# Mutating an antibody Fv against an LC3C-like protein

The starting design was an antibody Fv whose VH and VL loops lay across strands, loops and helices of its target, microtubule-associated proteins 1A/1B light chain 3C-like from rays (Batoidea).

Target sequence: MAVVHRGQAQRFKHRKPFAARKGESTLIRSKYPQKVPVIVERYPGEVYLSSLERTKYLVPQDVIMGHFNAIIRSRLALTSSQTIYLVVKNRSLTNMSVTIGEVDQEFKDSDGFLYISYASQEMFGAS

Starting design: VH: EVQLVESGGGLVQPGGSLRLSCAASGFTLDVDEMVWVRQAPGKGLEWVAFIEMDFDDTYYADTMKGRFTISRDNSKNTLYLQMNSLRAEDTAVYYCTRDYYDGGVPYVWGQGTLVTVSS VL: DIQMTQSPSSLSASVGDRVTITCSASSSINFVYWYQQKPGKSPKPWIYRTSNLASGVPSRFSGSGSGTDFTLTISSLQPEDFATYYCQHRTDDSLTFGQGTKVEIK

Predicted structure:
């Protein structure tokens, strides 16, 4: 029996091959060295929060994660009763005072983008 | 007050070129996205191109690919659409619009400028 | 690419009627936007992010839906509501309009 998947928009890594992603990130990082190219997507298996309309962001390195969290909340049109967690490498970020630049330095993908997910439940991930 | 004013439309022969302008006031073009949308007489809305200001990325509908170029001049706070190799089916009112996702700020549309491609 | 199909393409209704316009996407999407356009005028933002009324839009209008199926509803049609309504969806690299639904007086 075939299962018909009614899809979310394909994830960035599935829409573009590695060479294209690496080329794009290299170009944008050269053009804007004080900014971070970030891919923001719904955490795999998340069923309560909607997908973002725009998933690709260029964020100044000094933006703190608390501020970035507020931007994502606004783009999702969340009510005050809705909570999100920003997730990097399957772990929820707990220190909202770190900058996007610090998160990039530690967690930048091999393709040159920083990948951040959002979820309605906290993720503790394997260390 | 946020406003968008298109200009540069007119009558042009097939194969010709025009550059449309969209002058913005009440905001700067260095944020979010700006979009060109067209409407042929008696027809629906069709997107033409948009530019994303952070990545300076440009995107085009398939039917415009290779013929139209979206650009901007932030010093003049103006968006442009360079249209080359014009065809009769490009006859339309061309609108510029701002694509802004903040829930408290509605999208803004210009009044449009008519492009007529006729021999 | 995601296709947006509006239904009906046109309708005739009387003042006071409840009117429902649908917008169907070829695959699941997160939000739709609605625009109202009167003849000879530029489109006006009407509903953003599926259900939020733009500034100045009367409360008789509502938007709803999720997944592939979205609606614009007018609870009690008024003379000024006769117009064409467009739904719209966007992605990182494209914008798509429905073909429009013309609402005419019966």

All structures and binding effects described here were predicted by a model, and none was measured in a laboratory. Residues are numbered sequentially along each chain, and those of the binder are marked VH or VL.

VH F55 rested on target I28, P37, K56, Y57 and L58. Around it, acidic side chains met basic ones: VH E33 and VH E52 paired with target R54, VH D56 with target K31, and VH D57 with target K56. The VL loops lay along target S51 to T55 and also reached target R15, S74 and R75. Each step was compared with the reference, the best design so far, which was initially this one.

## Step 1: VH D57P/VL N30G

VH D57 formed a salt bridge with target K56 but sat near the like charge of target E24. VL N30 hydrogen-bonded to the backbone of target S51 and L52.

The modelled interaction got weaker, and the mutations were dropped. The variant could not be placed reliably. Neither proline nor glycine offers a polar side chain, and both alter backbone flexibility, so either could have unsettled its loop.

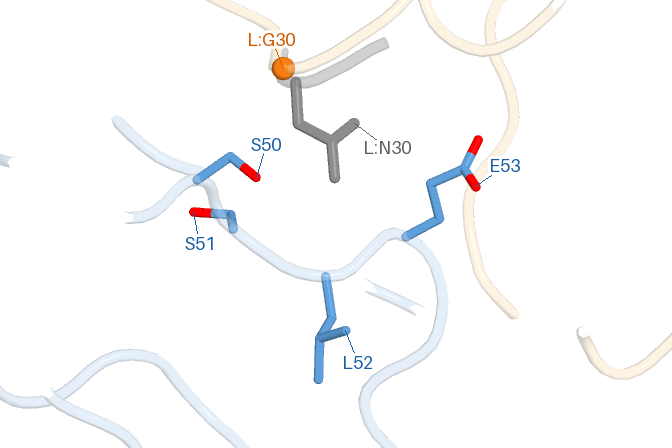
VL N30G, laid onto the earlier pose, is shown by target S50 to E53, with the old residue in gray, the new in orange and the target in blue. These views use one predicted model apiece and draw its polar contacts as dashes; the discussion ignores those that don't recur across predictions.

## Step 2: VH Y101F/VL D92G

VH Y101 leaned on target R75. VL D92 paired with target R15 and hydrogen-bonded to target T55.

Computed binding was essentially unchanged, so the reference stayed. VH F101 only grazed target R75, while VL G92 made a backbone-to-backbone hydrogen bond with target E53. That bond may have offset the lost contacts, or those contacts may have mattered little in this pose.

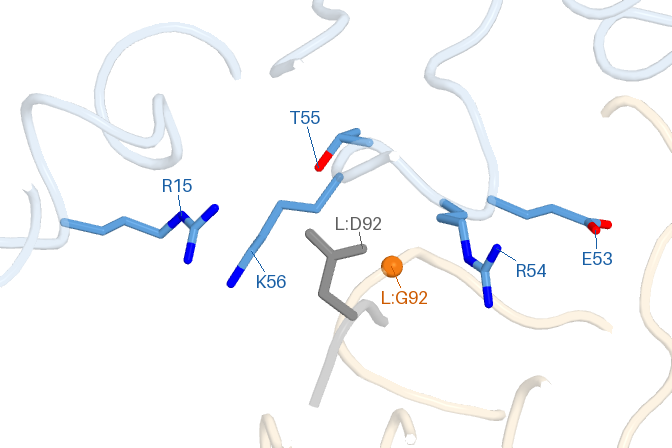
VL D92G is shown with target R15 and E53 to K56.

## Step 3: VL R49Q/R90G

VL R49 hydrogen-bonded to the backbone of target S74 and lay against target R75. VL R90 just brushed target E53.

The pair underperformed in silico and was discarded. No dependable pose emerged. Removing two positive charges may have reduced attraction to target E53, or glycine may have loosened CDR-L3.

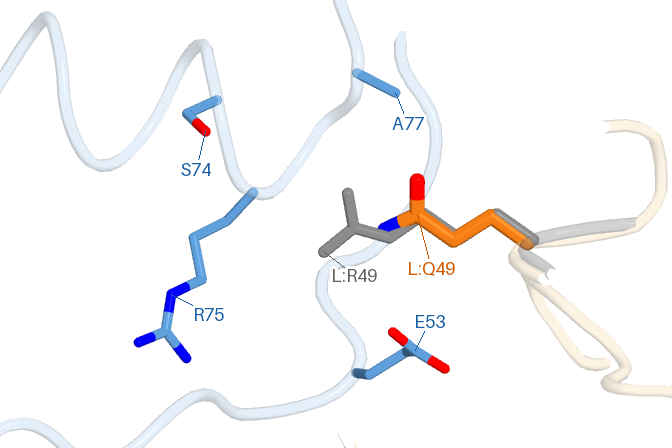
VL R49Q is laid onto the earlier pose beside target E53, S74, R75 and A77.

## Step 4: VH E33W/VL F31K

VH E33 formed a salt bridge with target R54, and the ring of VL F31 rested on target E53.

Computed binding went down, and the reference was kept. The new contacts were too uncertain to read. Tryptophan's bulk in place of an acid and the loss of the VL ring were both plausible causes.

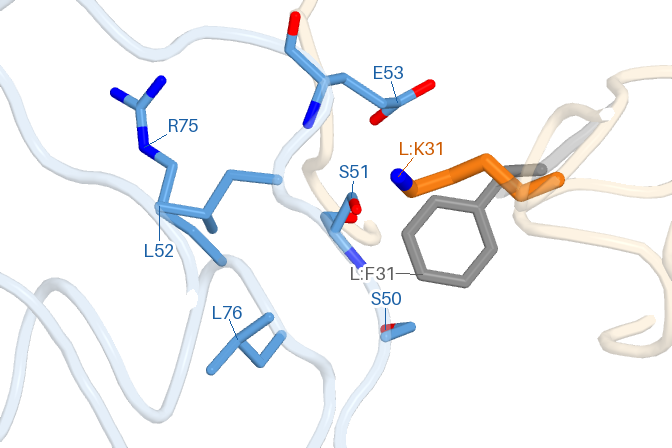
VL F31K is laid onto the earlier pose among target S50 to E53, R75 and L76.

## Step 5: VH G104D

VH G104, in CDR-H3, had no consistent contact with the target.

The variant came out ahead in the prediction and became the reference. VH D104 had no consistent contact either, so direct contacts did not explain the gain. Aspartate may have restricted the loop or added long-range attraction to this largely basic site.

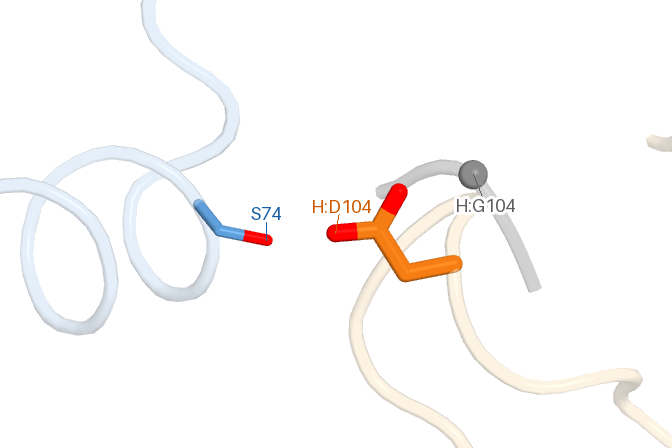
VH G104D is shown near target S74, with the old binder laid onto the new pose.

## Step 6: VH D54G/VL R90K

In the new reference, VH D54 lay against target L58, and VL R90 against target E53.

This combination came out behind in the prediction and was not kept. VH G54 lost touch with the target, and VL K90 scarcely reached target E53. The pose shifted: VH E52 exchanged target R54 for K56, and VH F55 left target P37 and Y57. Removing the side chain beside target L58 may have cost useful packing, although neither mutation was tested alone.

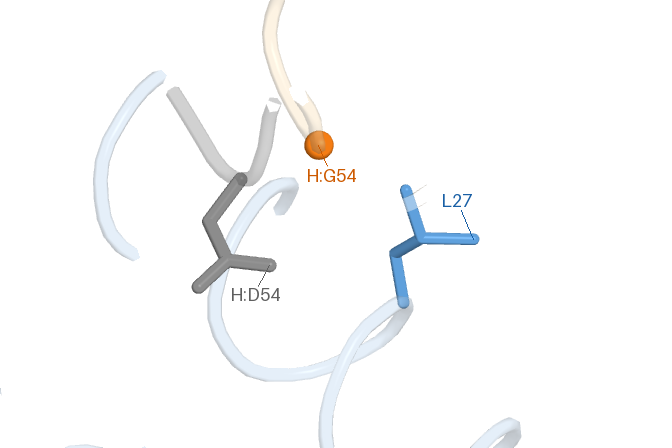
VH D54G is shown near target L27, with the old binder laid onto the new pose.

## Step 7: VH E33D/D54V

VH E33 still paired with target R54, and VH D54 touched target L58.

The modelled interaction got much stronger, and both mutations joined VH G104D in the reference. VH V54 nestled against target I28 and L58, whereas the shorter VH D33 hardly reached target R54. As the pose shifted, VH E52 switched from target R54 to K56, and the backbone of VH D30 hydrogen-bonded to target Y32. VH F55 gained target E24 while leaving target P37 and L58.

Valine probably suited the two aliphatic target residues better than aspartate, whose charge is costly to shield from water. Because the mutations arrived together, however, the credit belonged to the pair.

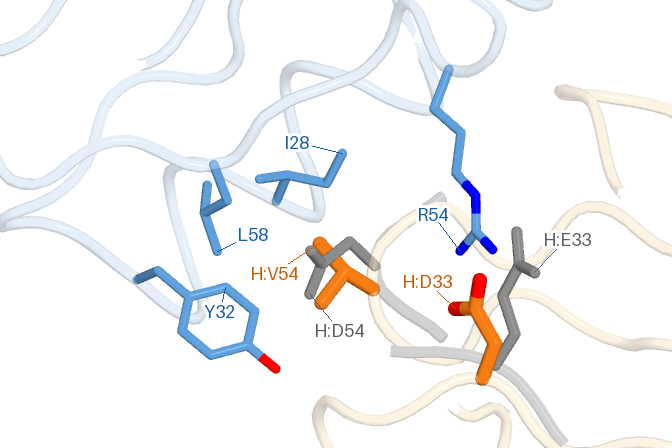
VH E33D/D54V is shown with target I28, Y32, R54 and L58, the old binder laid onto the new pose.

## Step 8: VL N30S/D92E

VL N30 now hydrogen-bonded to target S50, S51 and E53 and touched target A77. VL D92 paired with target R15 and hydrogen-bonded to target E53 and T55.

Computed binding fell, leaving the reference in place. VL S30 kept target S50 but otherwise turned to target L76. VL E92 kept the salt bridge and reached target A9, yet lost the bond to the backbone of target T55. Changing side-chain lengths probably disturbed a closely fitted polar network.

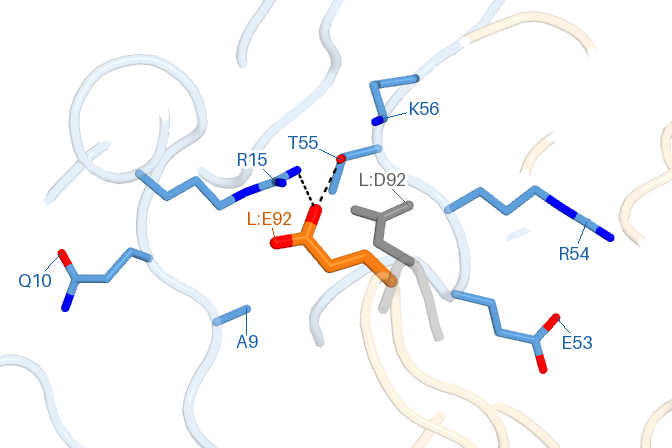
VL D92E is shown with target A9, Q10, R15 and E53 to K56.

## Step 9: VL N30D/D92E

The same positions were changed again: VL N30, which engaged target S50, S51 and E53, and VL D92, which linked target R15 and T55.

The variant came out far behind in the prediction and was rejected. It had no trustworthy pose. Since it differed from the previous variant only at VL position 30, aspartate was less well tolerated there than serine. A carboxylate cannot donate hydrogen bonds as an amide or hydroxyl can, and it may have repelled target E53.

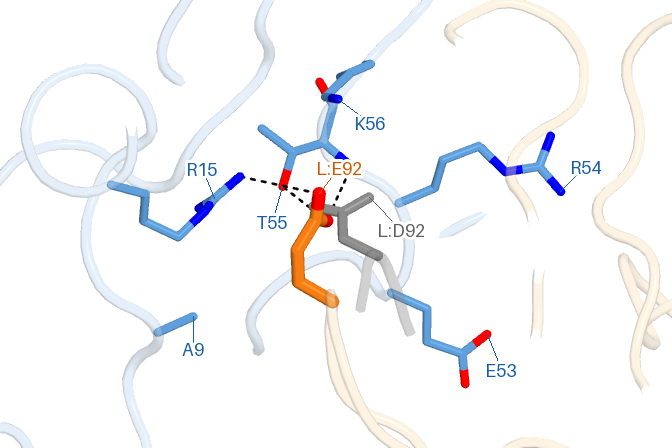
VL D92E is shown with target A9, R15 and E53 to K56.

## Step 10: VL R90K/T91S

VL R90 lay against target R54 despite their like charges, and VL T91 lightly touched target E53.

The modelled interaction weakened, and neither mutation was retained. VL K90 only skimmed target E53, while the backbone of VL S91 hydrogen-bonded to target R54. VL N30 and VL F31 lost their backbone bonds to target E53, suggesting that changes in CDR-L3 had spread to CDR-L1.

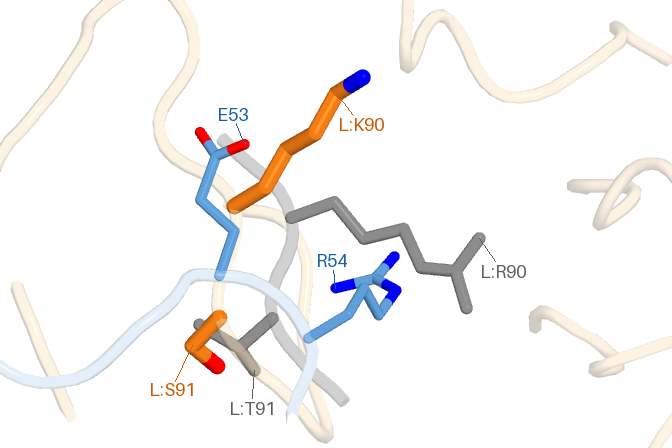
VL R90K/T91S is shown with target E53 and R54.

## Step 11: VH V54M/D57E

VH V54 sat on target I28 and L58. VH D57 formed salt bridges with target K16 and K56, close to target E24.

Computed binding dropped sharply, and the reference stood. Both new residues kept the same partners, and VH E57 added packing against target K16, so the contacts did not explain the loss. The longer, more flexible side chains may have been harder to accommodate.

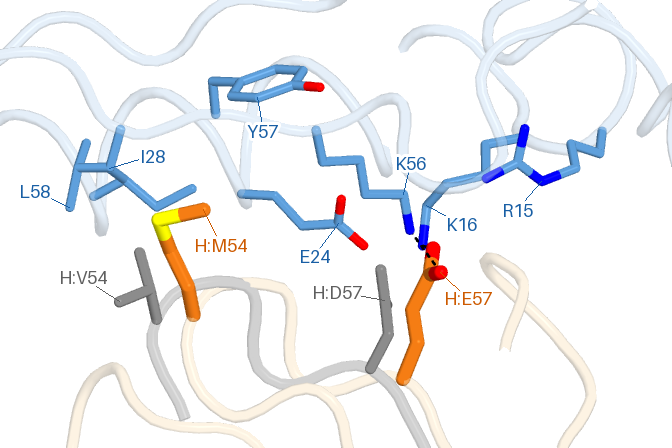
VH V54M/D57E is shown with target residues including K16, E24, I28, K56 and L58.

## Step 12: VH D32S/D99L

VH D32 had no persistent target contact, whereas VH D99 formed a salt bridge with target R54.

The pair underperformed badly in silico and was set aside. Neither new residue engaged the target. Hydrogen bonds from VH D30 to target Y32 and from VH Y59 to target K56 disappeared, as did the packing of VH Y101 on target R75. Losing the salt bridge, and negative charge more generally, probably contributed.

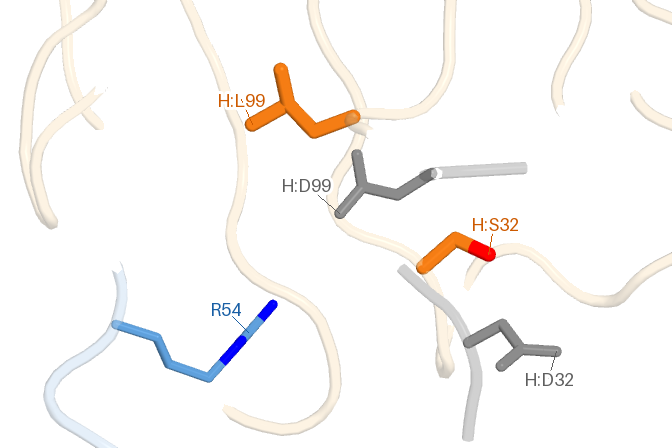
VH D32S/D99L is shown with target R54.

## Step 13: VL T91S

VL T91, which made only glancing contact with target E53, was mutated alone.

Computed binding declined, so threonine stayed. VL S91 touched target E53 just as lightly, but VL N30 gave up that residue and met target L76. Threonine's extra methyl group may have supported the arrangement of the VL loops. Its removal could also account for the loss in step 10.

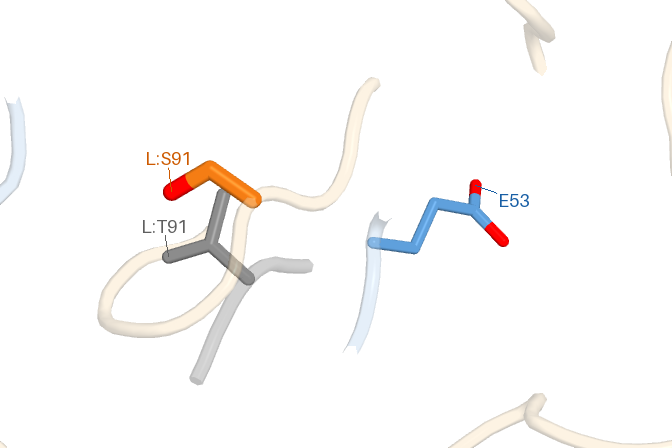
VL T91S is shown with target E53.

## Step 14: VH D56N

VH D56 had paired with target K31 in the starting design but had no regular partner in the reference.

The variant came out about level in the prediction and was not adopted. VH N56 also lacked a partner, and VH F55 lost its contact with target E24. The charge at VH position 56 apparently mattered little in this pose.

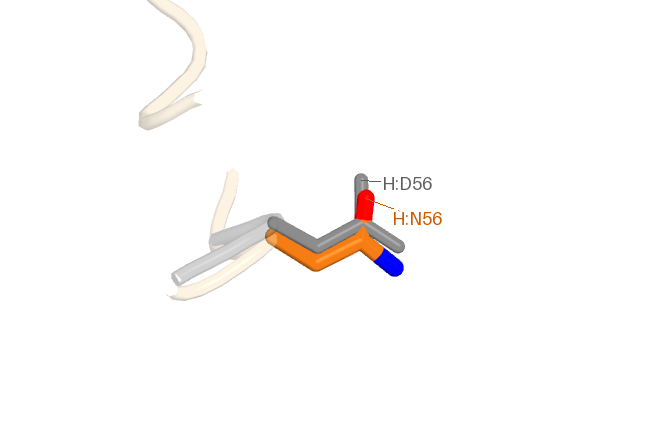
VH D56N is shown with no target residue close enough to be drawn.

## Step 15: VH D99L

VH D99, the salt-bridge partner of target R54, was replaced on its own.

The modelled interaction got weaker, and aspartate was retained. VH L99 made no lasting contact, and the hydrogen bonds of VH D30 and VH Y59 were again lost. This supported a role for the salt bridge. The decline was smaller than in step 12, suggesting that VH D32S had added harm indirectly.

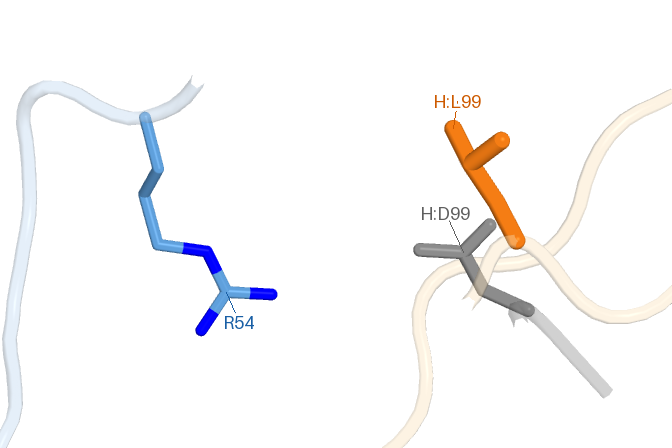
VH D99L is shown with target R54.

## Step 16: VL T91S/L95I

VL T91 grazed target E53, and VL L95 had no stable target contact.

The variant underperformed in silico and was dropped. Contacts at both positions were unchanged. The backbone of VH Y100 gained a bond to target R54, but VL N30 lost its bond to target E53, as in every variant carrying VL T91S. That mutation had already lowered computed binding alone, so no separate cost could be assigned to VL L95I.

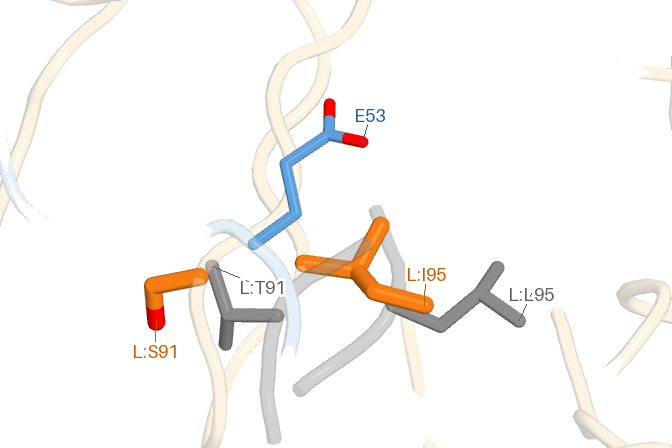
VL T91S/L95I is shown with target E53.

## The resulting design

The best design was the reference from step 7, carrying VH E33D/D54V/G104D with VL unchanged. It came out far ahead of the start in the prediction, and its interface was modelled with moderate confidence.

Final design: VH: EVQLVESGGGLVQPGGSLRLSCAASGFTLDVDDMVWVRQAPGKGLEWVAFIEMVFDDTYYADTMKGRFTISRDNSKNTLYLQMNSLRAEDTAVYYCTRDYYDGDVPYVWGQGTLVTVSS VL: DIQMTQSPSSLSASVGDRVTITCSASSSINFVYWYQQKPGKSPKPWIYRTSNLASGVPSRFSGSGSGTDFTLTISSLQPEDFATYYCQHRTDDSLTFGQGTKVEIK

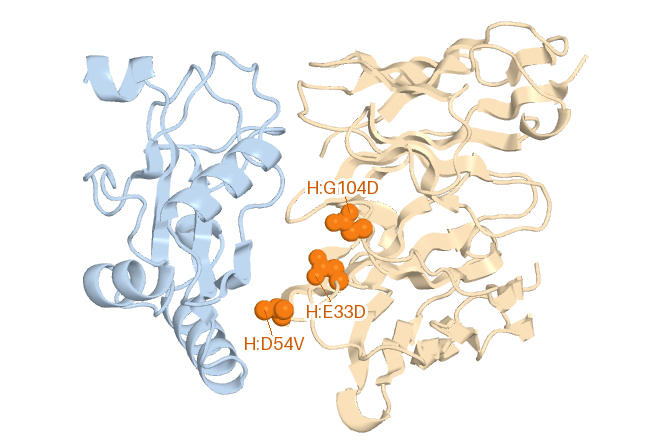
The whole final complex is shown with the target in pale blue, the binder in pale orange and the side chains that differ from the start as orange spheres.

## What this target wants from a binder

The predictions favored a nonpolar patch on CDR-H2, with a compact valine at VH 54 against target I28 and L58, and aromatic VH F55 against target I28, Y57 and F113. Acids met the target's basic residues: VH E52 and VH D57 at target K56, VH D99 at target R54, and VH D102 at target R75. Of these, VH D99 had the most direct support. Aspartate was also favored at VH 104, without a direct partner, and at VH 33 in combination with the valine.

On VL, the predictions favored the original polar fit along target S50 to T55, with an amide at VL 30 and threonine at VL 91. VL D92 linked target R15 and T55, although its individual value remained uncertain.

The changes to avoid were loss of the acid facing target R54, an acid at VL 30 and serine at VL 91. Paired mutations also argued against lengthening VH 54 and VH 57 together and against replacing VL R90. Even conservative substitutions that kept their own contacts could lower computed binding.